# Designing a minibinder against a HicB-like antitoxin

The target is a bacterial protein containing a HicB-like antitoxin domain, and the binder is a helical miniprotein of 73 residues.

Target sequence: MRSYKVPIMIEPCEEGGYYAACPSLSGCASQGETYLEVLANIQEAVLGYIESLIAHGDPVPLAPLGEHLVHSAGTI

Starting binder: LREIYKLYALNGSFYEENRGSALARRAAFALFRELQALARAVRSDEEERRYAKELEELREKLRRAVEEVARNN

Computed backbone of the complex, before any changes:
């Protein structure tokens, strides 16, 4: 997998569960019932989003990251 | 960008614009669960065409949820 700097925001929801979004990828968002689940789900969504951008020849609005594929925790 | 990710975007905007509504939060999370399941099946444009009916059903669910929240606000 190509390494990218992926900013991710995760917030708890009042009804339970978590909402996650990647603000650099318009509409790349997810939910999960636990912190670990939403983290896994948003990472999966990010990869699918990036794959779709590349397949359609669209620009990927993400900065490359050096050695590691990581997310940047936003407010969490 | 595949249509499924555009629908993700609409649902995310709906959630973010209506964080104060329990109805909107519940509707958005239900749609996220359905979108996540569909996205795992849809890995190409060909597969997206195969699931076009399911995708339109989710788009309609979102449209109805948006209208319902607007009525209750």
């Amino acid at each position: 997998m190509r390494s990218y700097k992926v900013p991710i925001m995760i917030e708890p929801c009042e009804e339970g569960g978590y909402y996650a979004a990647c603000p650099s990828l318009s509409g790349c968002a997810s939910q999960g019932e636990t912190y670990l689940e939403v983290l896994a789900n948003i990472q999966e969504a990010v990869l699918g989003y990036i794959e779709s951008l590349i397949a359609h020849g669209d620009p990927v609005p993400l900065a490359p990251l050096g050695e590691h594929l990581v997310h940047s925790a936003g407010t969490i | 960008l595949r249509e499924i990710y555009k629908l993700y975007a609409l649902n995310g905007s709906f959630y973010e614009e209506n964080r104060g509504s329990a109805l909107a939060r519940r509707a958005a999370f239900a749609l996220f669960r359905e979108l996540q399941a569909l996205a795992r099946a849809v890995r190409s444009d060909e597969e997206e065409r195969r699931y076009a009916k399911e995708l339109e059903e989710l788009r309609e669910k979102l449209r109805r949820a948006v209208e319902e929240v607007a009525r209750n606000n």

The site spans the target's strands around Y19 and Q31, neighboring loops that carry E14, E15 and G27, and a helical stretch from N41 to H56. All structures here, and all verdicts on whether binding rises, falls or holds, come from computation rather than experiment. Each design mutates the template, meaning the best binder so far, which at first is the starting sequence. Mutations always refer to binder positions.

1. R2E/G12Y. R2 lies against target S52 and forms a backbone hydrogen bond with it, while G12 in the first helix grazes target Y19. Predicted binding is much weaker, and the model cannot place the binder reliably. A tyrosine may be too bulky where glycine sat, or the charge reversal at position 2 may be responsible.

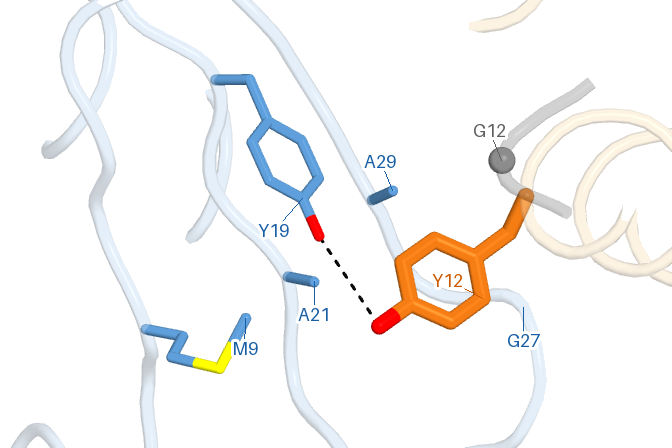
G12Y near target Y19, G27 and A29, with the old side chain gray, the new one orange and target residues blue. The close-ups each come from a single predicted structure, whose polar contacts are dashed; the description keeps to bonds found in a majority of the models.

2. Y8F/F29L. Y8 brushes target G27 and A29, and F29 in the second helix rests on target C13, G17, Y18, Y19 and Q31. Predicted binding is about unchanged, so the template stays. F8 makes the same light contact, while L29 keeps C13 and Y19 and reaches E15 on the target. Some nearby packing disappears, but a smaller hydrophobic residue seems adequate here.

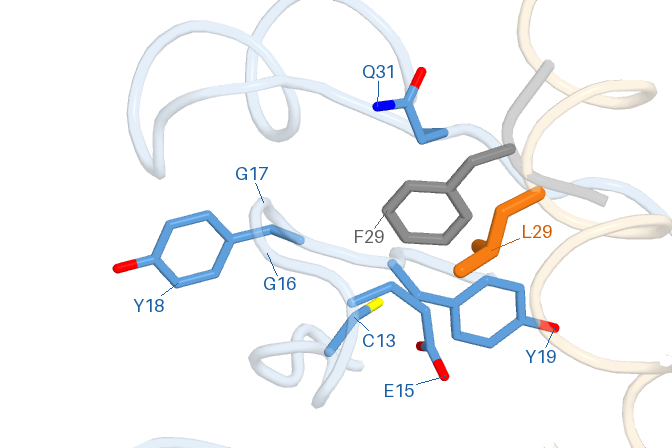
F29L beside target C13, E15, Y19 and Q31.

3. A30E/L38I. Both residues belong to the second helix, and neither touches the target consistently. This is a far poorer predicted binder, with no dependable docking position. Lost contacts cannot explain it, though glutamate might crowd its surroundings or bring unwelcome charge toward an acidic target.

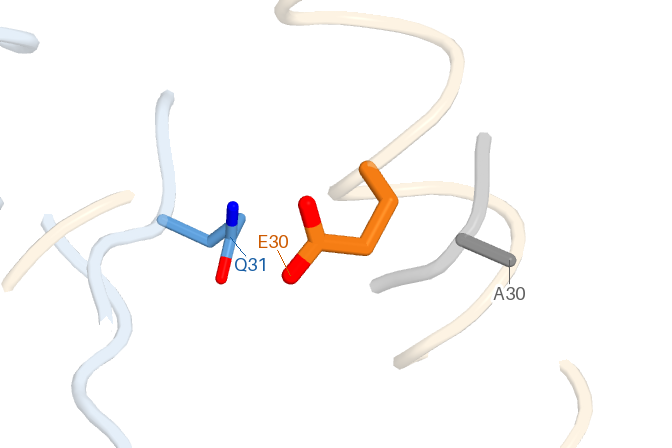
A30E near target Q31, overlaid on the template's pose.

4. Q36E/R40N. Q36 hydrogen bonds to target S30 and the backbone of target Q31. R40 hydrogen bonds to target N41 and forms a salt bridge with target E44. Predicted binding is weaker, and the binder's placement becomes uncertain. The pair probably suits this acidic region poorly, since it trades a positive charge for a negative one and removes hydrogen-bond donors.

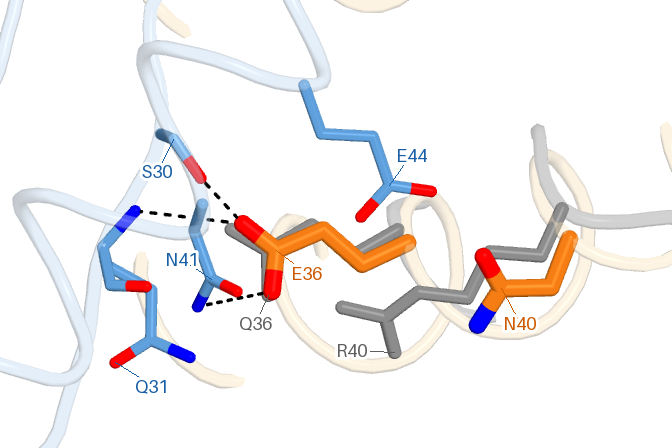
Q36E/R40N with target S30, Q31, N41 and E44.

5. R2Q/Y15K. R2 contacts target S52, while Y15 lies on target Y19 and hydrogen bonds to target E11. The modelled interface deteriorates sharply, leaving no trustworthy pose. Lysine could in principle pair with a glutamate, but it lacks tyrosine's flat packing surface. Losing the arginine may cost something too.

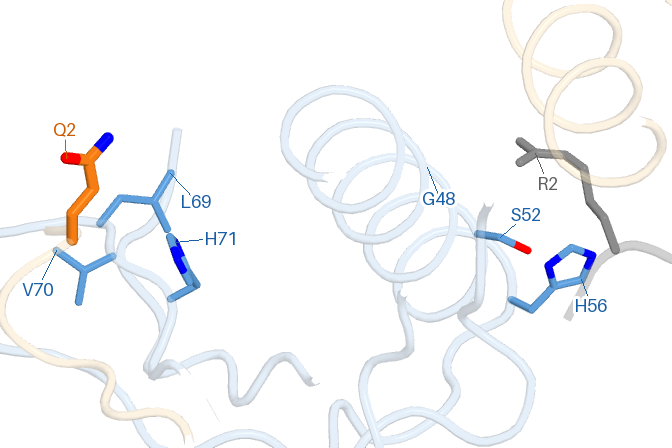
R2Q near target S52 and H56, superimposed on the template's pose.

6. G12S/Q36R. G12 only skims target Y19, and Q36 bonds to S30 and the Q31 backbone while leaning on N41, all on the target. Predicted binding is stronger, and this becomes the template. S12 now hydrogen bonds to target Y19 and packs against G27. R36 keeps the glutamine's contacts and adds a hydrogen bond to the target's Q31 side chain. A small hydroxyl in a close space and a longer, positive donor could each contribute.

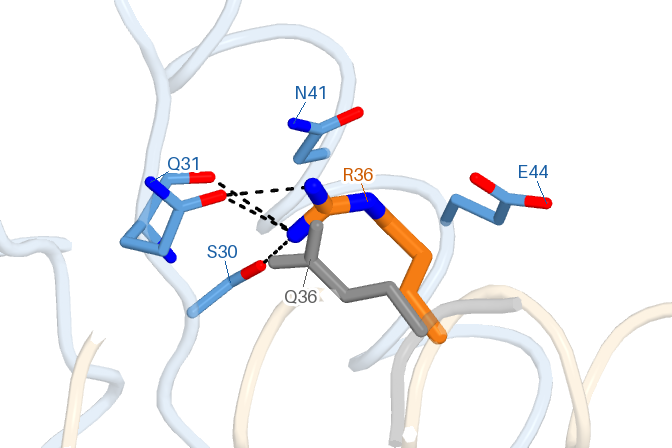
Q36R among target S30, Q31, N41 and E44.

7. Y8L/A22M. Y8 sits lightly against target G27 and A29, and A22 just reaches target E15. The pair is expected to hurt binding. Both new side chains remain marginal contacts, but R36 loses its bonds to target S30 and the Q31 backbone, and the salt bridge from binder R33 to target E33 disappears. The second helix may have shifted slightly.

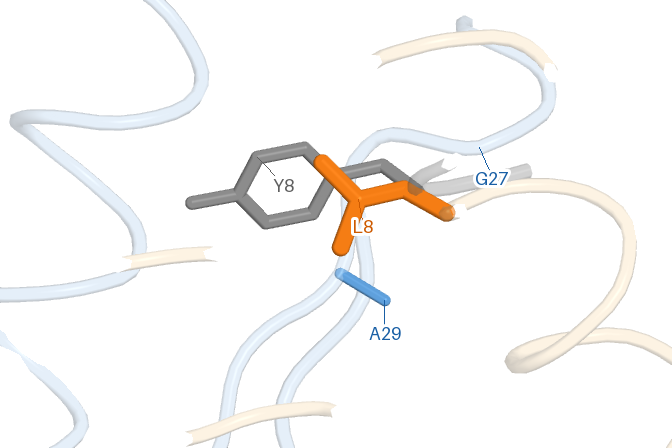
Y8L next to target G27 and A29.

8. Y15F/R36M. Y15 hydrogen bonds to target E11, and R36 to target S30 and Q31. The result is a much poorer predicted binder that finds no convincing position. Both replacements keep much of the original bulk but drop the polar tip, which suggests that shape alone is not enough at one or both positions.

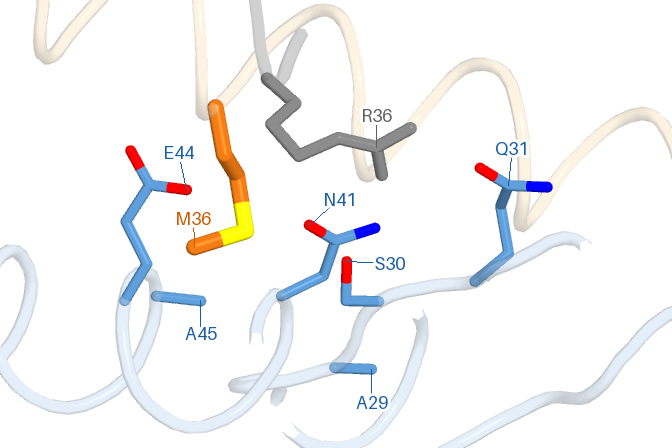
R36M near target S30, Q31 and N41, laid over the template's pose.

9. Y8L/N11I. Y8 has only glancing contact with target G27 and A29, and N11 has no regular partner on the target. The modelled interface improves, and both mutations enter the template. L8 also brushes target C28, I11 stays off the target, and binder D45 now packs against target H56. Because Y8L also appears in design 7, its companion seems to matter. Replacing asparagine may steady the first helix.

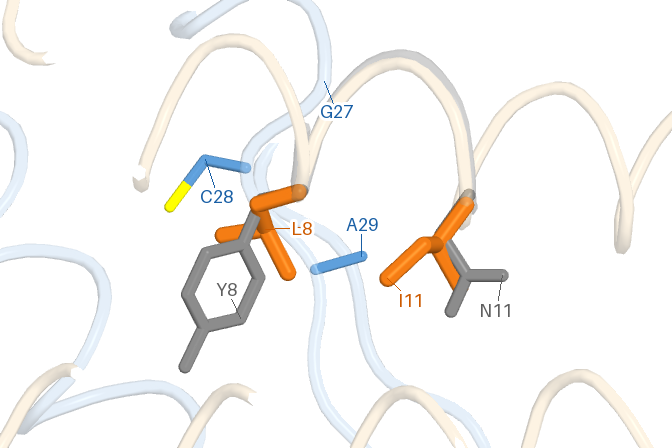
Y8L/N11I with target G27, C28 and A29.

10. Y5F/R33N. Y5 lies on the target helix at G48, Y49 and S52, and R33 pairs with target E33. Predicted binding is far weaker. F5 keeps the same packing partners, but N33 exchanges the salt bridge for a hydrogen bond to target Q31. Binder L1 also loses contact with target Y49, L53 and H56. The missing charge pair, a loosened N-terminus or both could be to blame.

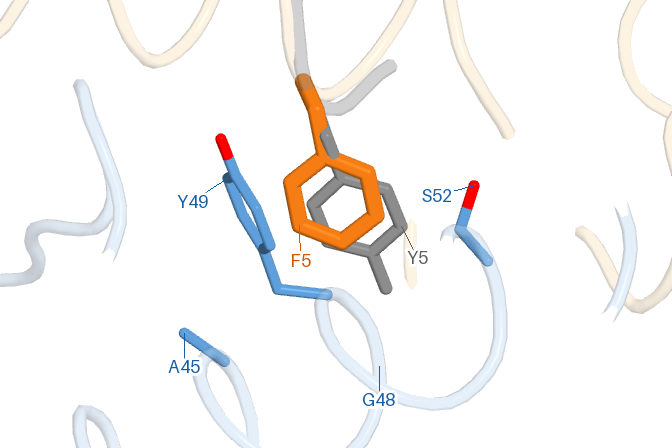
Y5F against target G48, Y49 and S52.

11. L1M/F32E. L1 packs on target Y49 and L53, with backbone bonds to H56 and D58. F32 covers target Y19, A29 and Q31. These mutations are expected to hurt badly, and no reliable complex emerges. Methionine is a mild substitute for leucine, so the likelier cause is a charge placed where an aromatic ring was packed.

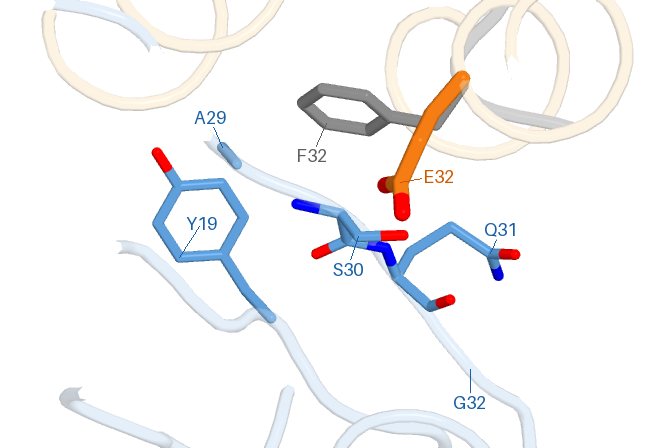
F32E by target Y19, A29 and Q31, overlaid on the template's pose.

12. L38I/A41E. Neither of these second-helix residues makes lasting contact with the target. The design is a better predicted binder and takes over as the template. The new residues also stay clear of the target, so contacts do not explain the gain, which may arise within the binder's own fold. Since L38I is acceptable here, A30E becomes the main suspect in design 3.

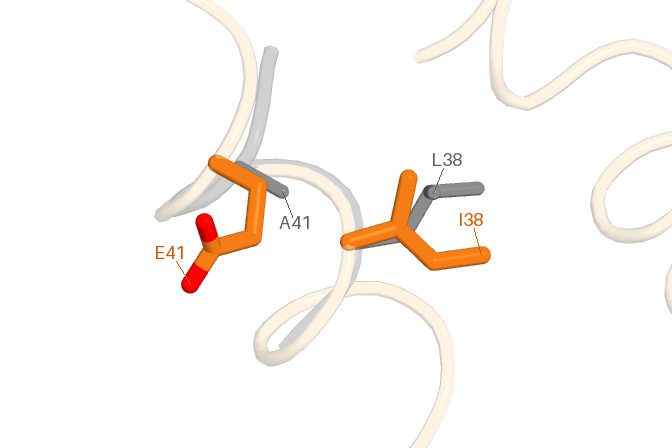
L38I/A41E, with no target residue close enough to draw.

13. R26K/E34A. R26 grazes target E15, and binder E34 has no consistent target contact. Predicted binding holds roughly steady, and the template is kept. K26 offers the same charge and the same faint contact, while A34 remains off the interface. Both positions appear to allow some freedom.

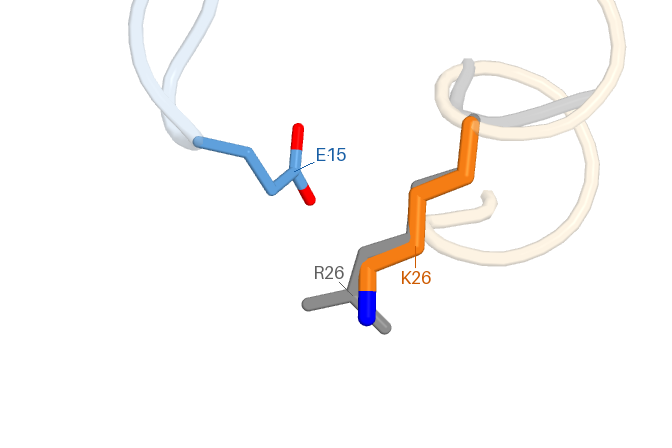
R26K beside target E15.

14. Y5L/F32E. Y5 rests on target G48, Y49 and S52, and F32 on target Y19, A29 and Q31. The modelled interface deteriorates severely, and the binder has no well-defined position. F32E has now given this result with different companions, which points to the cost of burying a carboxylate. Any separate effect of Y5L is hidden.

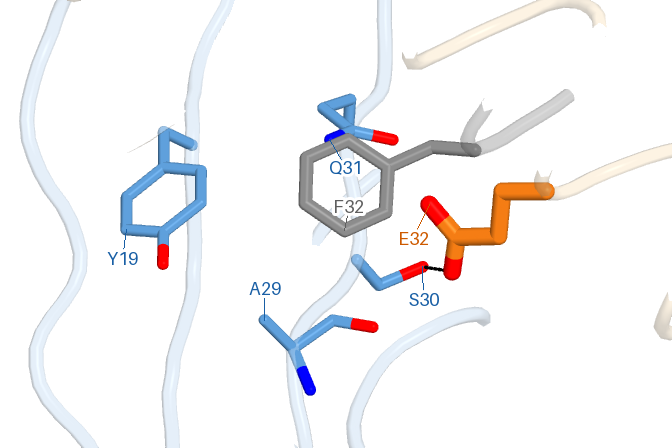
F32E facing target Y19, A29, S30 and Q31.

15. R2K/E16V. R2 packs on and bonds to target S52, while binder E16 does the same with target Y19. Predicted binding is much weaker. K2 keeps the backbone bond but loses the packing, and V16 hardly reaches Y19. Binder L1 and D45 also lose contacts with target H56. Valine cannot accept a side-chain hydrogen bond, and lysine may fit less snugly than arginine.

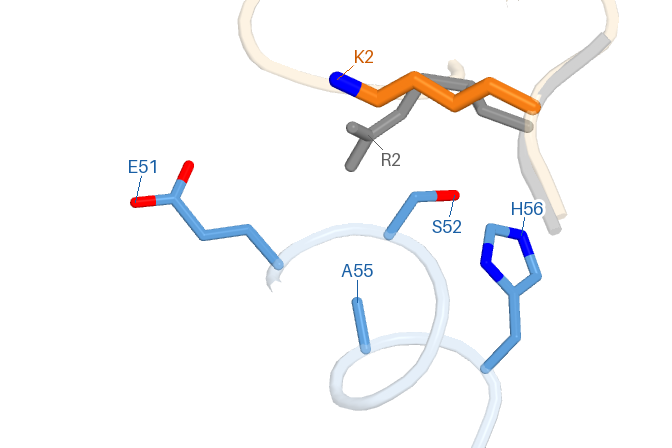
R2K near target S52 and H56.

16. L8Y/R36I. L8 skims target G27, C28 and A29, while R36 hydrogen bonds to target S30 and Q31. This is a far poorer predicted binder. The restored Y8 touches lightly, and I36 retains only packing on target N41. Some contacts appear elsewhere, but binder L1 and R2 lose their backbone bonds to the target. As with glutamate and methionine, the absence of a donor at position 36 is a plausible cause.

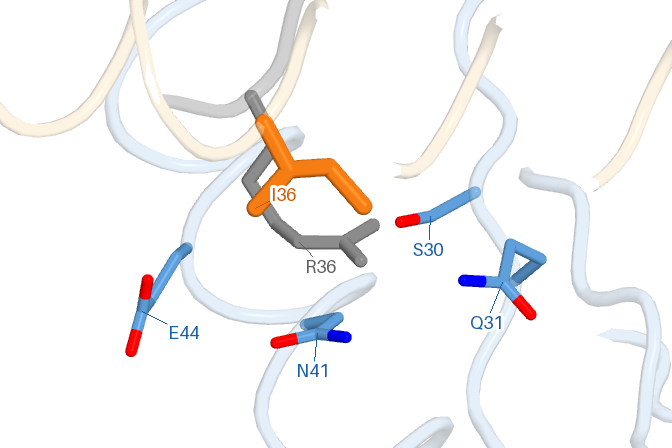
R36I with target S30, Q31 and N41.

17. Y5H/D45S. Y5 packs along target G48, Y49 and S52, and D45 in the third helix hydrogen bonds to target H56. The mutations are expected to hurt considerably. H5 makes only slight contact, S45 has no steady partner, and binder L1 slips off target Y49 and L53. Smaller side chains probably leave this end of the site poorly held, despite a new salt bridge from R36 to target E37.

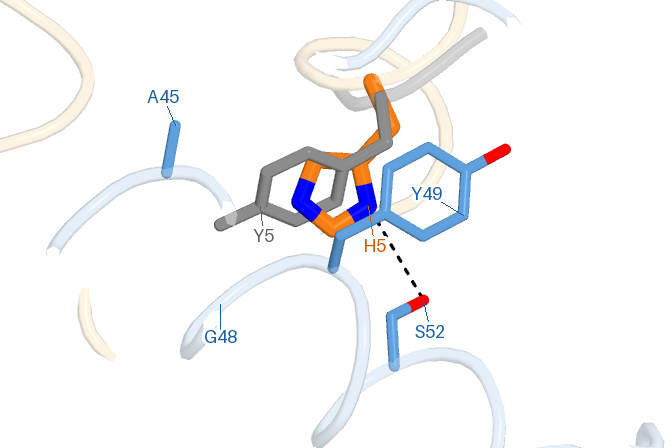
Y5H beside target G48, Y49 and S52.

18. R2K/D45E. R2 sits against target S52, and D45 against target H56. Although both charges are preserved, predicted binding is far weaker. K2 again keeps only its backbone bond, E45 fails to engage H56, and binder L1 loses its bond to target D58. Side-chain length and shape seem to count here beyond charge.

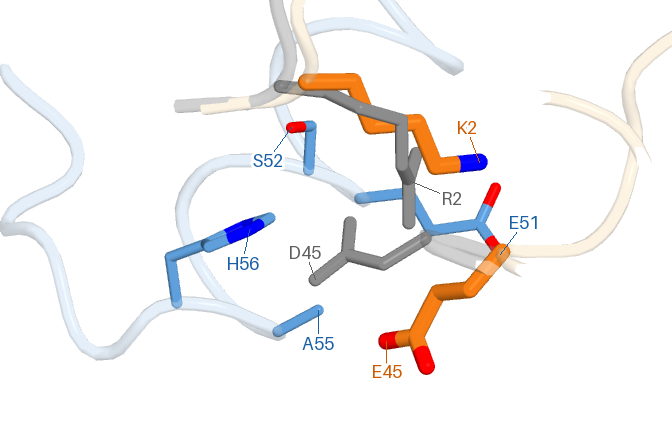
R2K/D45E around target S52 and H56.

19. R2Q/D45T. R2 again starts out touching target S52, with D45 bonded to target H56. The modelled interface deteriorates greatly. Q2 preserves the contacts with S52, whereas T45 scarcely meets H56. That makes the lost aspartate the more visible cause, although removing arginine's charge may also matter.

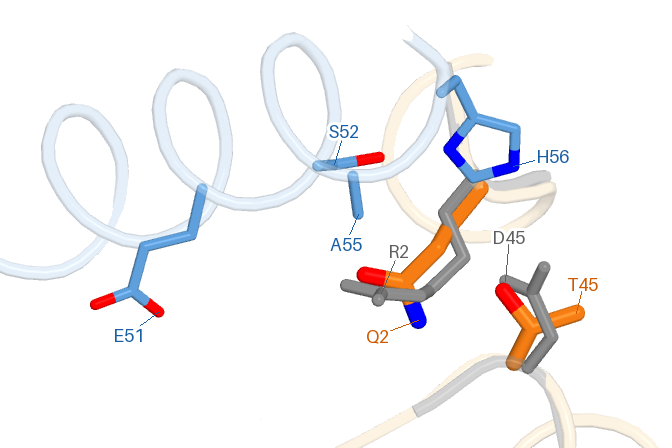
R2Q/D45T near target S52 and H56.

The best binder overall is design 12, which carries Y8L/N11I/G12S/Q36R/L38I/A41E. Its predicted binding is much stronger than that of the starting sequence, and its interface is modelled with confidence.

Final binder: LREIYKLLALISSFYEENRGSALARRAAFALFRELRAIAREVRSDEEERRYAKELEELREKLRRAVEEVARNN

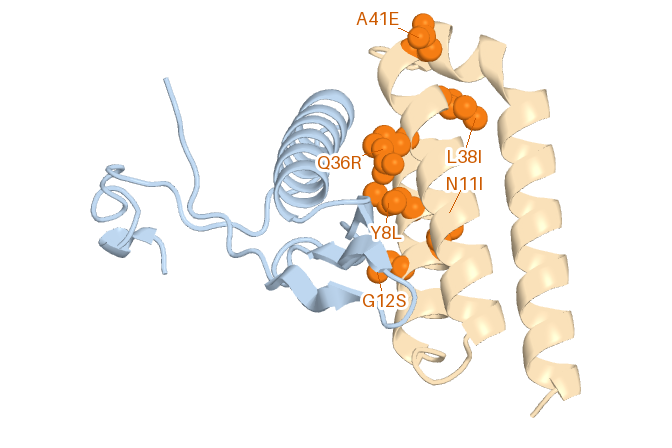
The final complex, with the target pale blue, the binder pale orange and side chains that differ from the start shown as orange spheres.

## What this target wants from a binder

Every design changes two positions, so preferences for individual residues are inferences. On the target's strands, the predictions favor hydrophobic packing surrounded by hydrogen bonds. Binder F32 covers target Y19 and A29, with phenylalanine or leucine beside it at position 29. A small S12 and a polar E16 bond to target Y19, Y15 reaches target E11, and a donor such as R36 serves target S30 and Q31.

The acidic rim is met by arginines: binder R19 with target E11, R25 with target E14 and E15, R33 with target E33, and R40 with target E44. Along the target helix, the predictions favor keeping binder L1 and Y5 on Y49, R2 on S52 and D45 on H56. Even conservative substitutions in this cluster accompany large predicted losses.

The changes to avoid are glutamate at binder positions 30 and 32, a bulky residue at 12, and the loss of polar groups at 15, 16 and 36. There appears to be more room to explore at positions 8, 11, 26, 34, 38 and 41, which touch the target lightly or not at all.